The target is a GntR family transcriptional regulator from Bacillales.

Target sequence: MFIQIEPLSNVPIYEQVTRQIIEGIARGDMGPGDTLPSVRSLAADLGVNMHTVNKSYHELEAKGIITIRAKSGAIIRSTEERALTPEQLQQIEKNLKPVVAEGMVLGATVDQIEHMMKKVFADLQLPAEGV

Starting minibinder sequence: DELDFDDEFWDEVYFSTPGGSAEEVAEYLIRKLGMESLSDEEKEAFIREYEEAPEPPGSAEEYEAVIRKYKALA

Predicted complex (target, then binder):
Amino acid sequence: MFIQIEPLSNVPIYEQVTRQIIEGIARGDMGPGDTLPSVRSLAADLGVNMHTVNKSYHELEAKGIITIRAKSGAIIRSTEERALTPEQLQQIEKNLKPVVAEGMVLGATVDQIEHMMKKVFADLQLPAEGV
Amino acid sequence: DELDFDDEFWDEVYFSTPGGSAEEVAEYLIRKLGMESLSDEEKEAFIREYEEAPEPPGSAEEYEAVIRKYKALA
Repeated sequence: MFIQIEPLSNVPIYEQVTRQIIEGIARGDMGPGDTLPSVRSLAADLGVNMHTVNKSYHELEAKGIITIRAKSGAIIRSTEERALTPEQLQQIEKNLKPVVAEGMVLGATVDQIEHMMKKVFADLQLPAEGV
Repeated sequence: DELDFDDEFWDEVYFSTPGGSAEEVAEYLIRKLGMESLSDEEKEAFIREYEEAPEPPGSAEEYEAVIRKYKALA
């Protein structure tokens, strides 16, 4: 799993960790049933404190992406356990809308936004053809 | 040294303390390591020293030193 921390970013370090773990799962770098690294091991690899890694792991659990078991580790949930709910879909749309709106205000066309989405899927190594 | 501060130890501690404050972790450690026999003053001192311990990236050595100190008193 490759994570690159930007210490000077406005994005909190724990959120950078969360986002890049999610992206790694989306790319297929890790999958259902895989265990995330130990808190100490990942903290050492990233040059951050264990508290930061723990905060990221609990955020991932709150998002329904992993299950934390005190004696079994932080485990990526199966596709059946992660079944997309209407509430999760609505939350994703709510997060997307402000980003798209900012693009439109800055002059992005519908075609440019659609092209960006295809590029994002390609960058995450998802099929460009869709469903 | 009888305490083994391996990755499983720290994972159990952190996974059991989702609020993640140093105070919450220190209070959990008192229970986990059988330090309930410490006096109230010793418990307060442990929590304070644990909260004040530095954490260099990827290192728990300062926490472990504080834990060993107060475990020896229990």

Every structure and binding outcome here came from computation, and none was measured.

The first variant was F15R/G58V. F15, in the binder's first helix, rested against the target's V39, Y57, I68, A70 and G73, while loop residue G58 made a backbone hydrogen bond to the target's V48. Versus the running best, still the starting design, this variant was probably a far weaker binder. No reliable pose emerged. A charge in a largely nonpolar patch or a branched residue in place of a flexible glycine could each have been responsible.

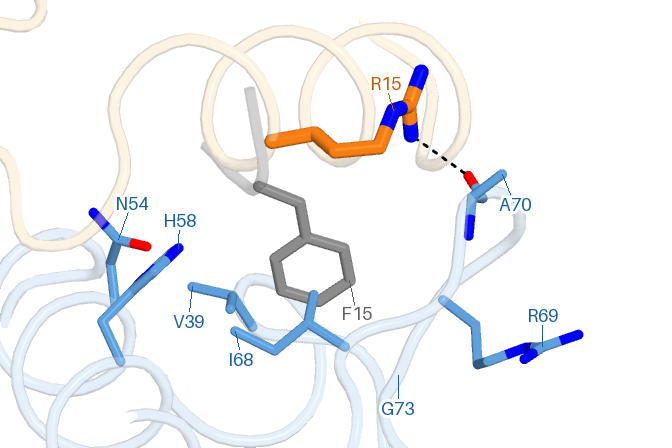
F15R beside the target's V39, I68 and A70, with the old side chain gray, the new one orange and target residues blue, as in all close-ups. Only one of the repeated predictions is pictured each time, with dashes for its possible hydrogen bonds; some don't hold up in repeat predictions, and the text doesn't count them.

D7A changed a first-helix aspartate that hydrogen-bonded to the target's S38 and formed a salt bridge with its R40. Computationally, the binder carrying D7A bound very unfavorably compared with the running best. Its placement was uncertain. Alanine can make neither side-chain interaction, which suggests that this polar anchor mattered.

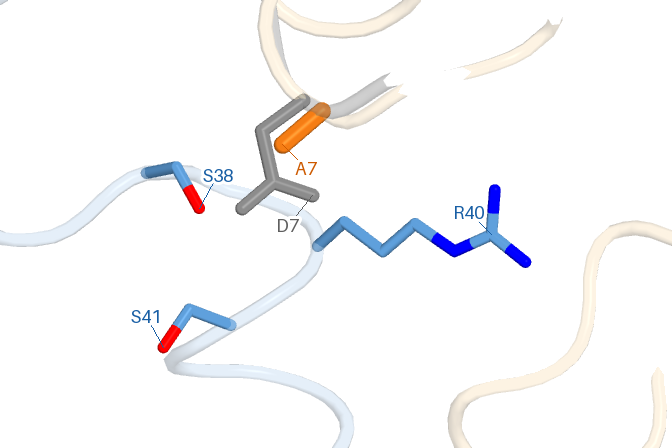
D7A with the target's S38, R40 and S41.

F5L altered a loop residue whose backbone hydrogen-bonded to the target's R40. The resulting binder was predicted to be about as tight as the running best, and was not kept. L5 only grazed R40, so neither the ring nor that bond seemed essential.

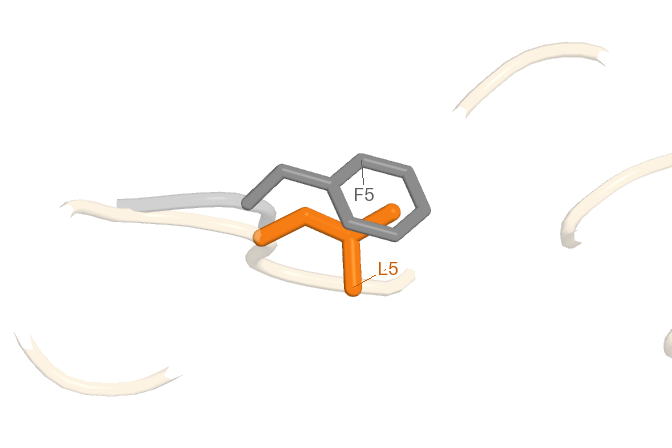
F5L, with no target residue close enough to draw.

In E12D/E55L, first-helix E12 had brushed the target's A70 and K71, while loop residue E55 lay against its N49 and M50 and hydrogen-bonded to the M50 backbone. The pair was a predicted loss for binding. The model found no dependable pose. Leucine's inability to hydrogen-bond through its side chain may have contributed, though E12D was not tested separately.

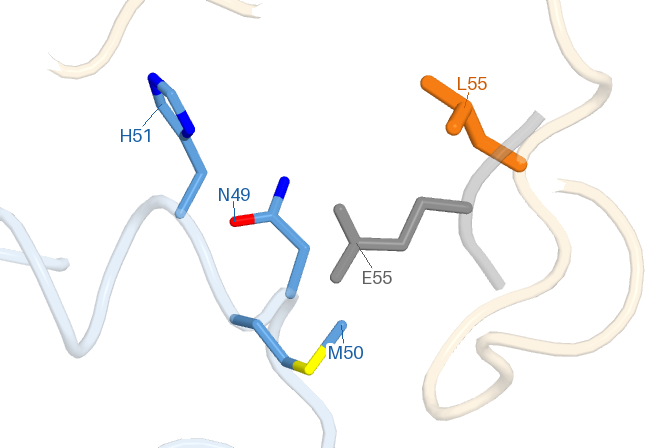
E55L laid onto the earlier pose, near the target's N49, M50 and H51.

G58A/A60R changed the glycine bonded to the target's V48 and a fourth-helix alanine in faint contact with its M50. With both in place, modelled binding was much weaker than for the running best. The binder had no settled position. The loop may have needed glycine's flexibility, or the arginine may have been repelled by the target's R40.

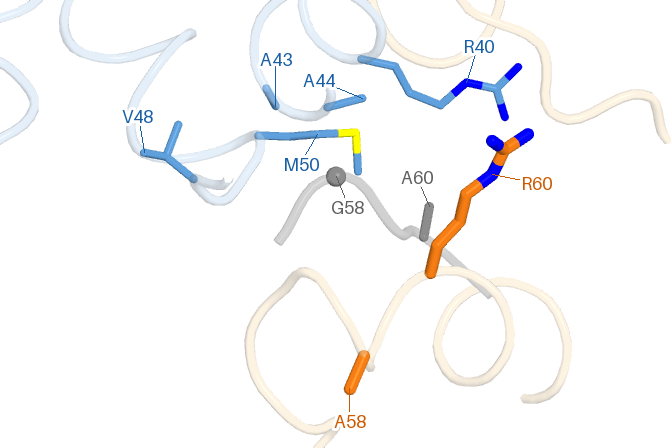
G58A/A60R laid onto the earlier pose, with the target's R40, V48 and M50.

E64W replaced a fourth-helix glutamate that formed a salt bridge with the target's R40. The variant looked, in the prediction, like a far worse binder than the running best. No trustworthy pose was found, and a bulky neutral ring was presumably a poor substitute for an opposite charge.

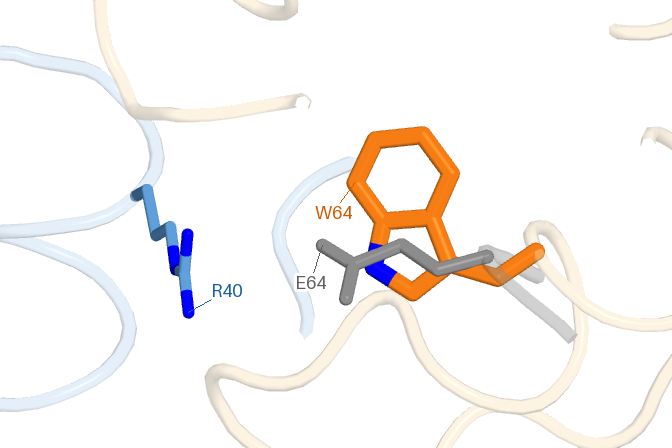
E64W with the target's R40.

S16Y/E55I changed a first-helix serine that skimmed the target's A70, and the glutamate bonded to its M50 backbone. Versus the running best, this was probably the weaker binder. Its pose was unresolved. A nonpolar residue at 55 again accompanied a decline, but the large tyrosine could also have been the cause.

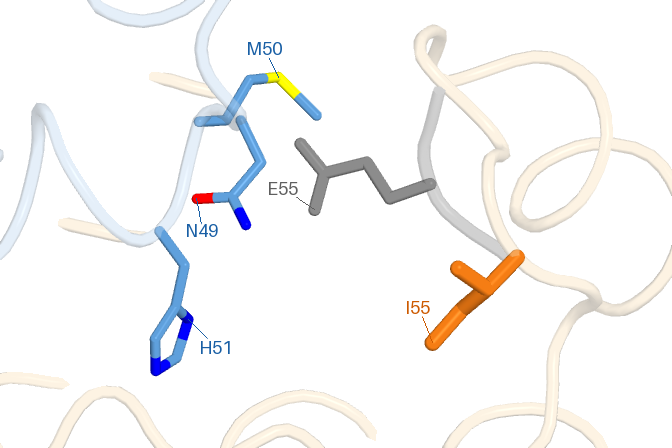
E55I laid onto the earlier pose, near the target's N49, M50 and H51.

P54A replaced a proline in the binder's third helix that had no steady target contact. Computationally, it bound unfavorably compared with the running best. There was no reliable pose, and the contacts offered no explanation.

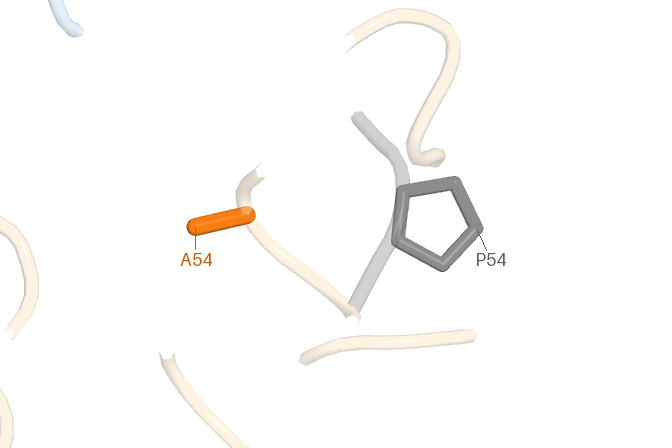
P54A laid onto the earlier pose, with no target residue close enough to draw.

Y14F/Y63M changed two tyrosines that leaned on the target's M50. Y14, in the first helix, also touched the target's N54 and made backbone hydrogen bonds to N54 and H58; Y63 sat in the fourth helix. The resulting binder was predicted to be tighter and became the running best. F14 nestled against the target's V39, M50, H51 and N54, keeping the H58 bond. The binder's M63, A22 and V25 met H51, and W10 met R40, although D7 lost its salt bridge. Shedding a hydroxyl and gaining a flexible side chain may have let the surfaces settle together, but neither substitution could be credited alone.

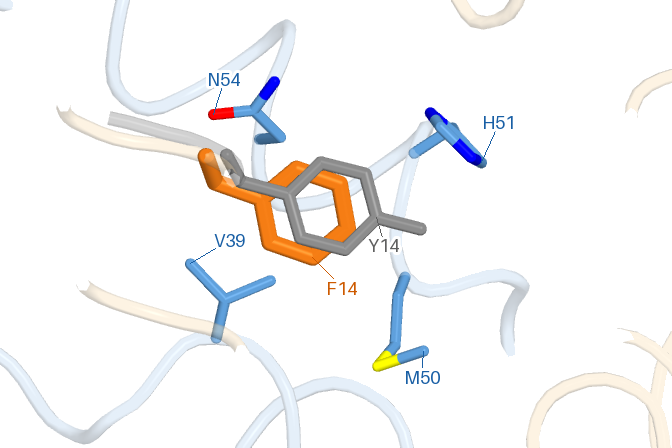
Y14F with the target's V39, M50, H51 and N54.

S16D put an acid in place of the serine at the edge of the target's A70. It was a large predicted loss for binding. No convincing pose remained. So faint a contact explained little, though a charge near a nonpolar patch may have been costly.

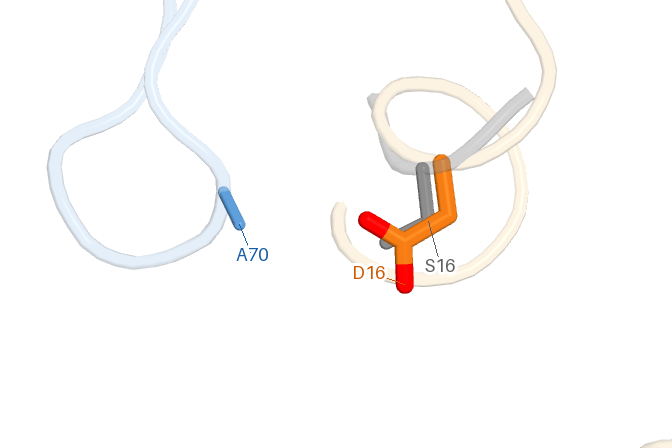
S16D with the target's A70.

F15I/M63L changed the ring lying in the target's V39, Y57 and I68 patch and the methionine against its H51. With these in place, computed binding was weaker than for the running best. I15 reached only the target's I68, R69 and A70, L63 made just glancing contacts, and the binder's D11 lost its hold on S38 and V39. The shorter, branched side chains probably filled these sites less well.

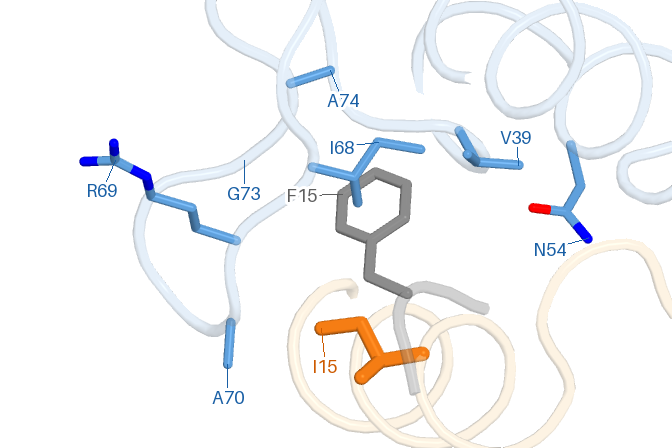
F15I with the target's V39, I68, R69 and A70.

W10I/E55T replaced a first-helix tryptophan covering the target's R40 and M50, and E55, which by now hardly reached N49. The modelled variant looked like a worse binder than the running best. I10 kept only M50, T55 stayed peripheral, and the binder's P56 lost its packing. D7 regained its salt bridge, evidently without compensating. Losing a broad ring against arginine was one plausible cause.

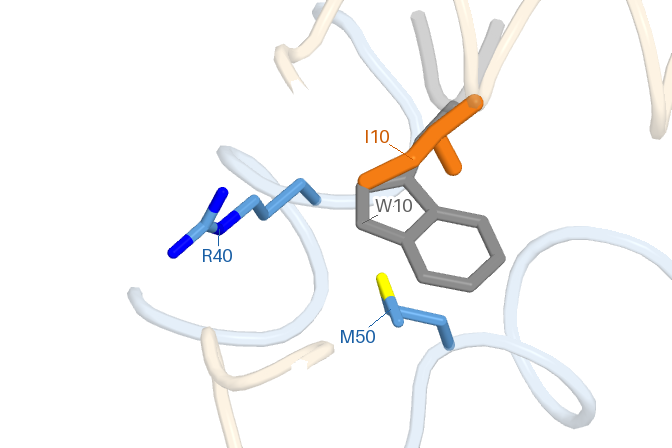
W10I with the target's R40 and M50.

P54A was then tried on the Y14F/Y63M design, where the proline lightly touched the target's N49. Versus the running best, it was probably the stronger binder, and it was carried forward. A54 packed against the target's H51, and the backbones of both A54 and G58 hydrogen-bonded to N49. The earlier substitutions had apparently brought this position within reach of the target, so the same change could have the opposite effect.

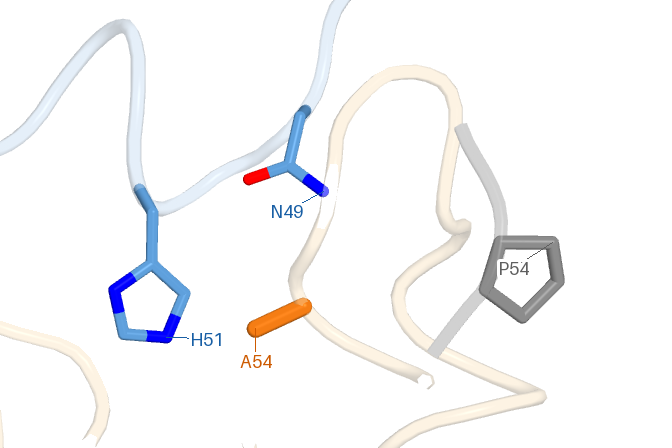
P54A, with the old binder laid onto the new pose, beside the target's N49 and H51.

F14Y/A54V changed the ring against the target's V39, M50, H51 and N54, and the alanine beside its N49 and H51. Computationally, this binder bound far less favorably than the running best. Both new residues kept their predecessors' contacts, but the binder's Y50 lost its hydrogen bond and packing with H51, and G58 lost its bond to N49. Extra bulk at either position may have displaced these neighbors.

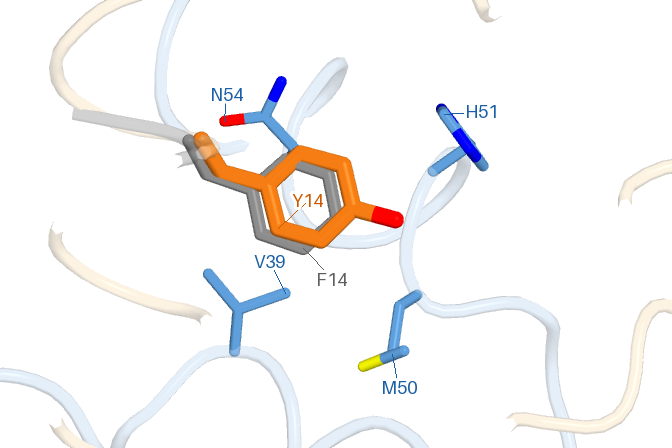
F14Y with the target's V39, M50, H51 and N54.

In F5L/D11N, F5 had a backbone bond to the target's R40, and first-helix D11 touched its S38 and hydrogen-bonded to the V39 backbone. The resulting binder was predicted to be tighter and became the running best. N11 kept both contacts, L5 only grazed R40, and the binder's A60 now packed against R40. A neutral amide may be cheaper to bury than a carboxylate. F5L alone had made little difference, which hinted at D11N, but that test was on a different background.

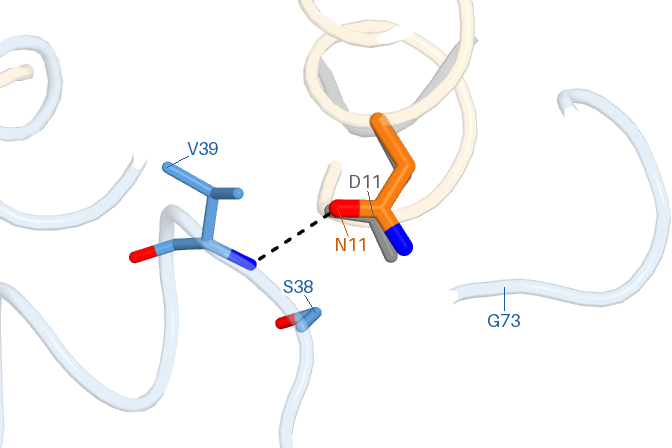
D11N with the target's S38, V39 and G73.

E27R/I67V altered residues in the binder's second and fourth helices, neither in steady contact with the target. The pair was predicted to be binding-neutral and was not kept. Both new residues also stayed clear of the target, which likely explained the tolerance.

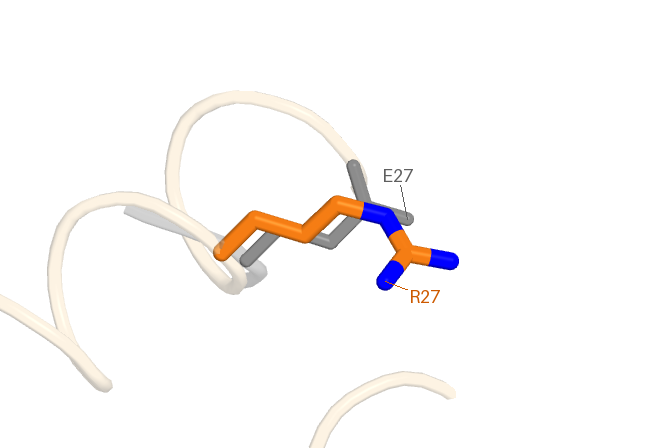
E27R, with no target residue close enough to draw.

P56S replaced a loop proline resting on the target's N49. With P56S in place, expected binding was weaker than for the running best. S56 made a backbone hydrogen bond to N49 and D7 recovered its salt bridge, but G58 lost its N49 bond, and the binder's A60 and E61 lost R40. Proline's rigidity may have held the loop and the following helix in position.

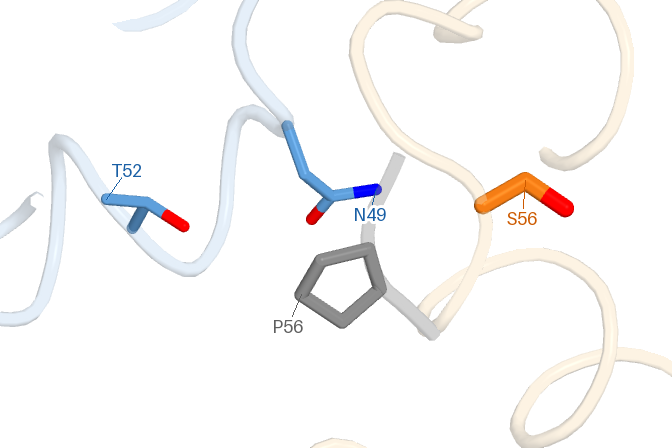
P56S with the target's N49 and T52.

The best design overall carried F5L/D11N/Y14F/P54A/Y63M. It had a confidently modelled interface and was predicted to bind far better than the start.

Final sequence: DELDLDDEFWNEVFFSTPGGSAEEVAEYLIRKLGMESLSDEEKEAFIREYEEAAEPPGSAEEMEAVIRKYKALA

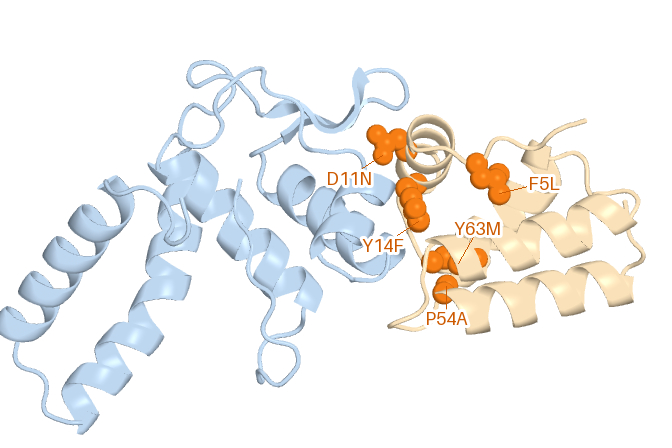
The final complex, with the target pale blue, the binder pale orange and side chains that differ from the start as orange spheres.

The predictions favored a nonpolar, aromatic center on the binder: F15 in the target's V39, Y57, I68 and A70 patch, F14 against its V39, M50, H51 and N54, and W10 across its R40 and M50. Around that center, they favored D7 and N11 as hydrogen-bonding partners for the target's S38 and V39 backbone, and the acids E61 and E64 facing R40. The target's H51 was surrounded by the binder's V25, Y50 and M63, while N49 was best served by a small A54, a rigid P56 and a glycine at 58.

The predictions argued against removing the acids at binder positions 7 and 64, adding one at 16, or putting serine at 56. More tentatively, since these changes came in pairs, they disfavored giving up the rings at 10 and 15 or adding bulk at 14, 54, 58 and 60.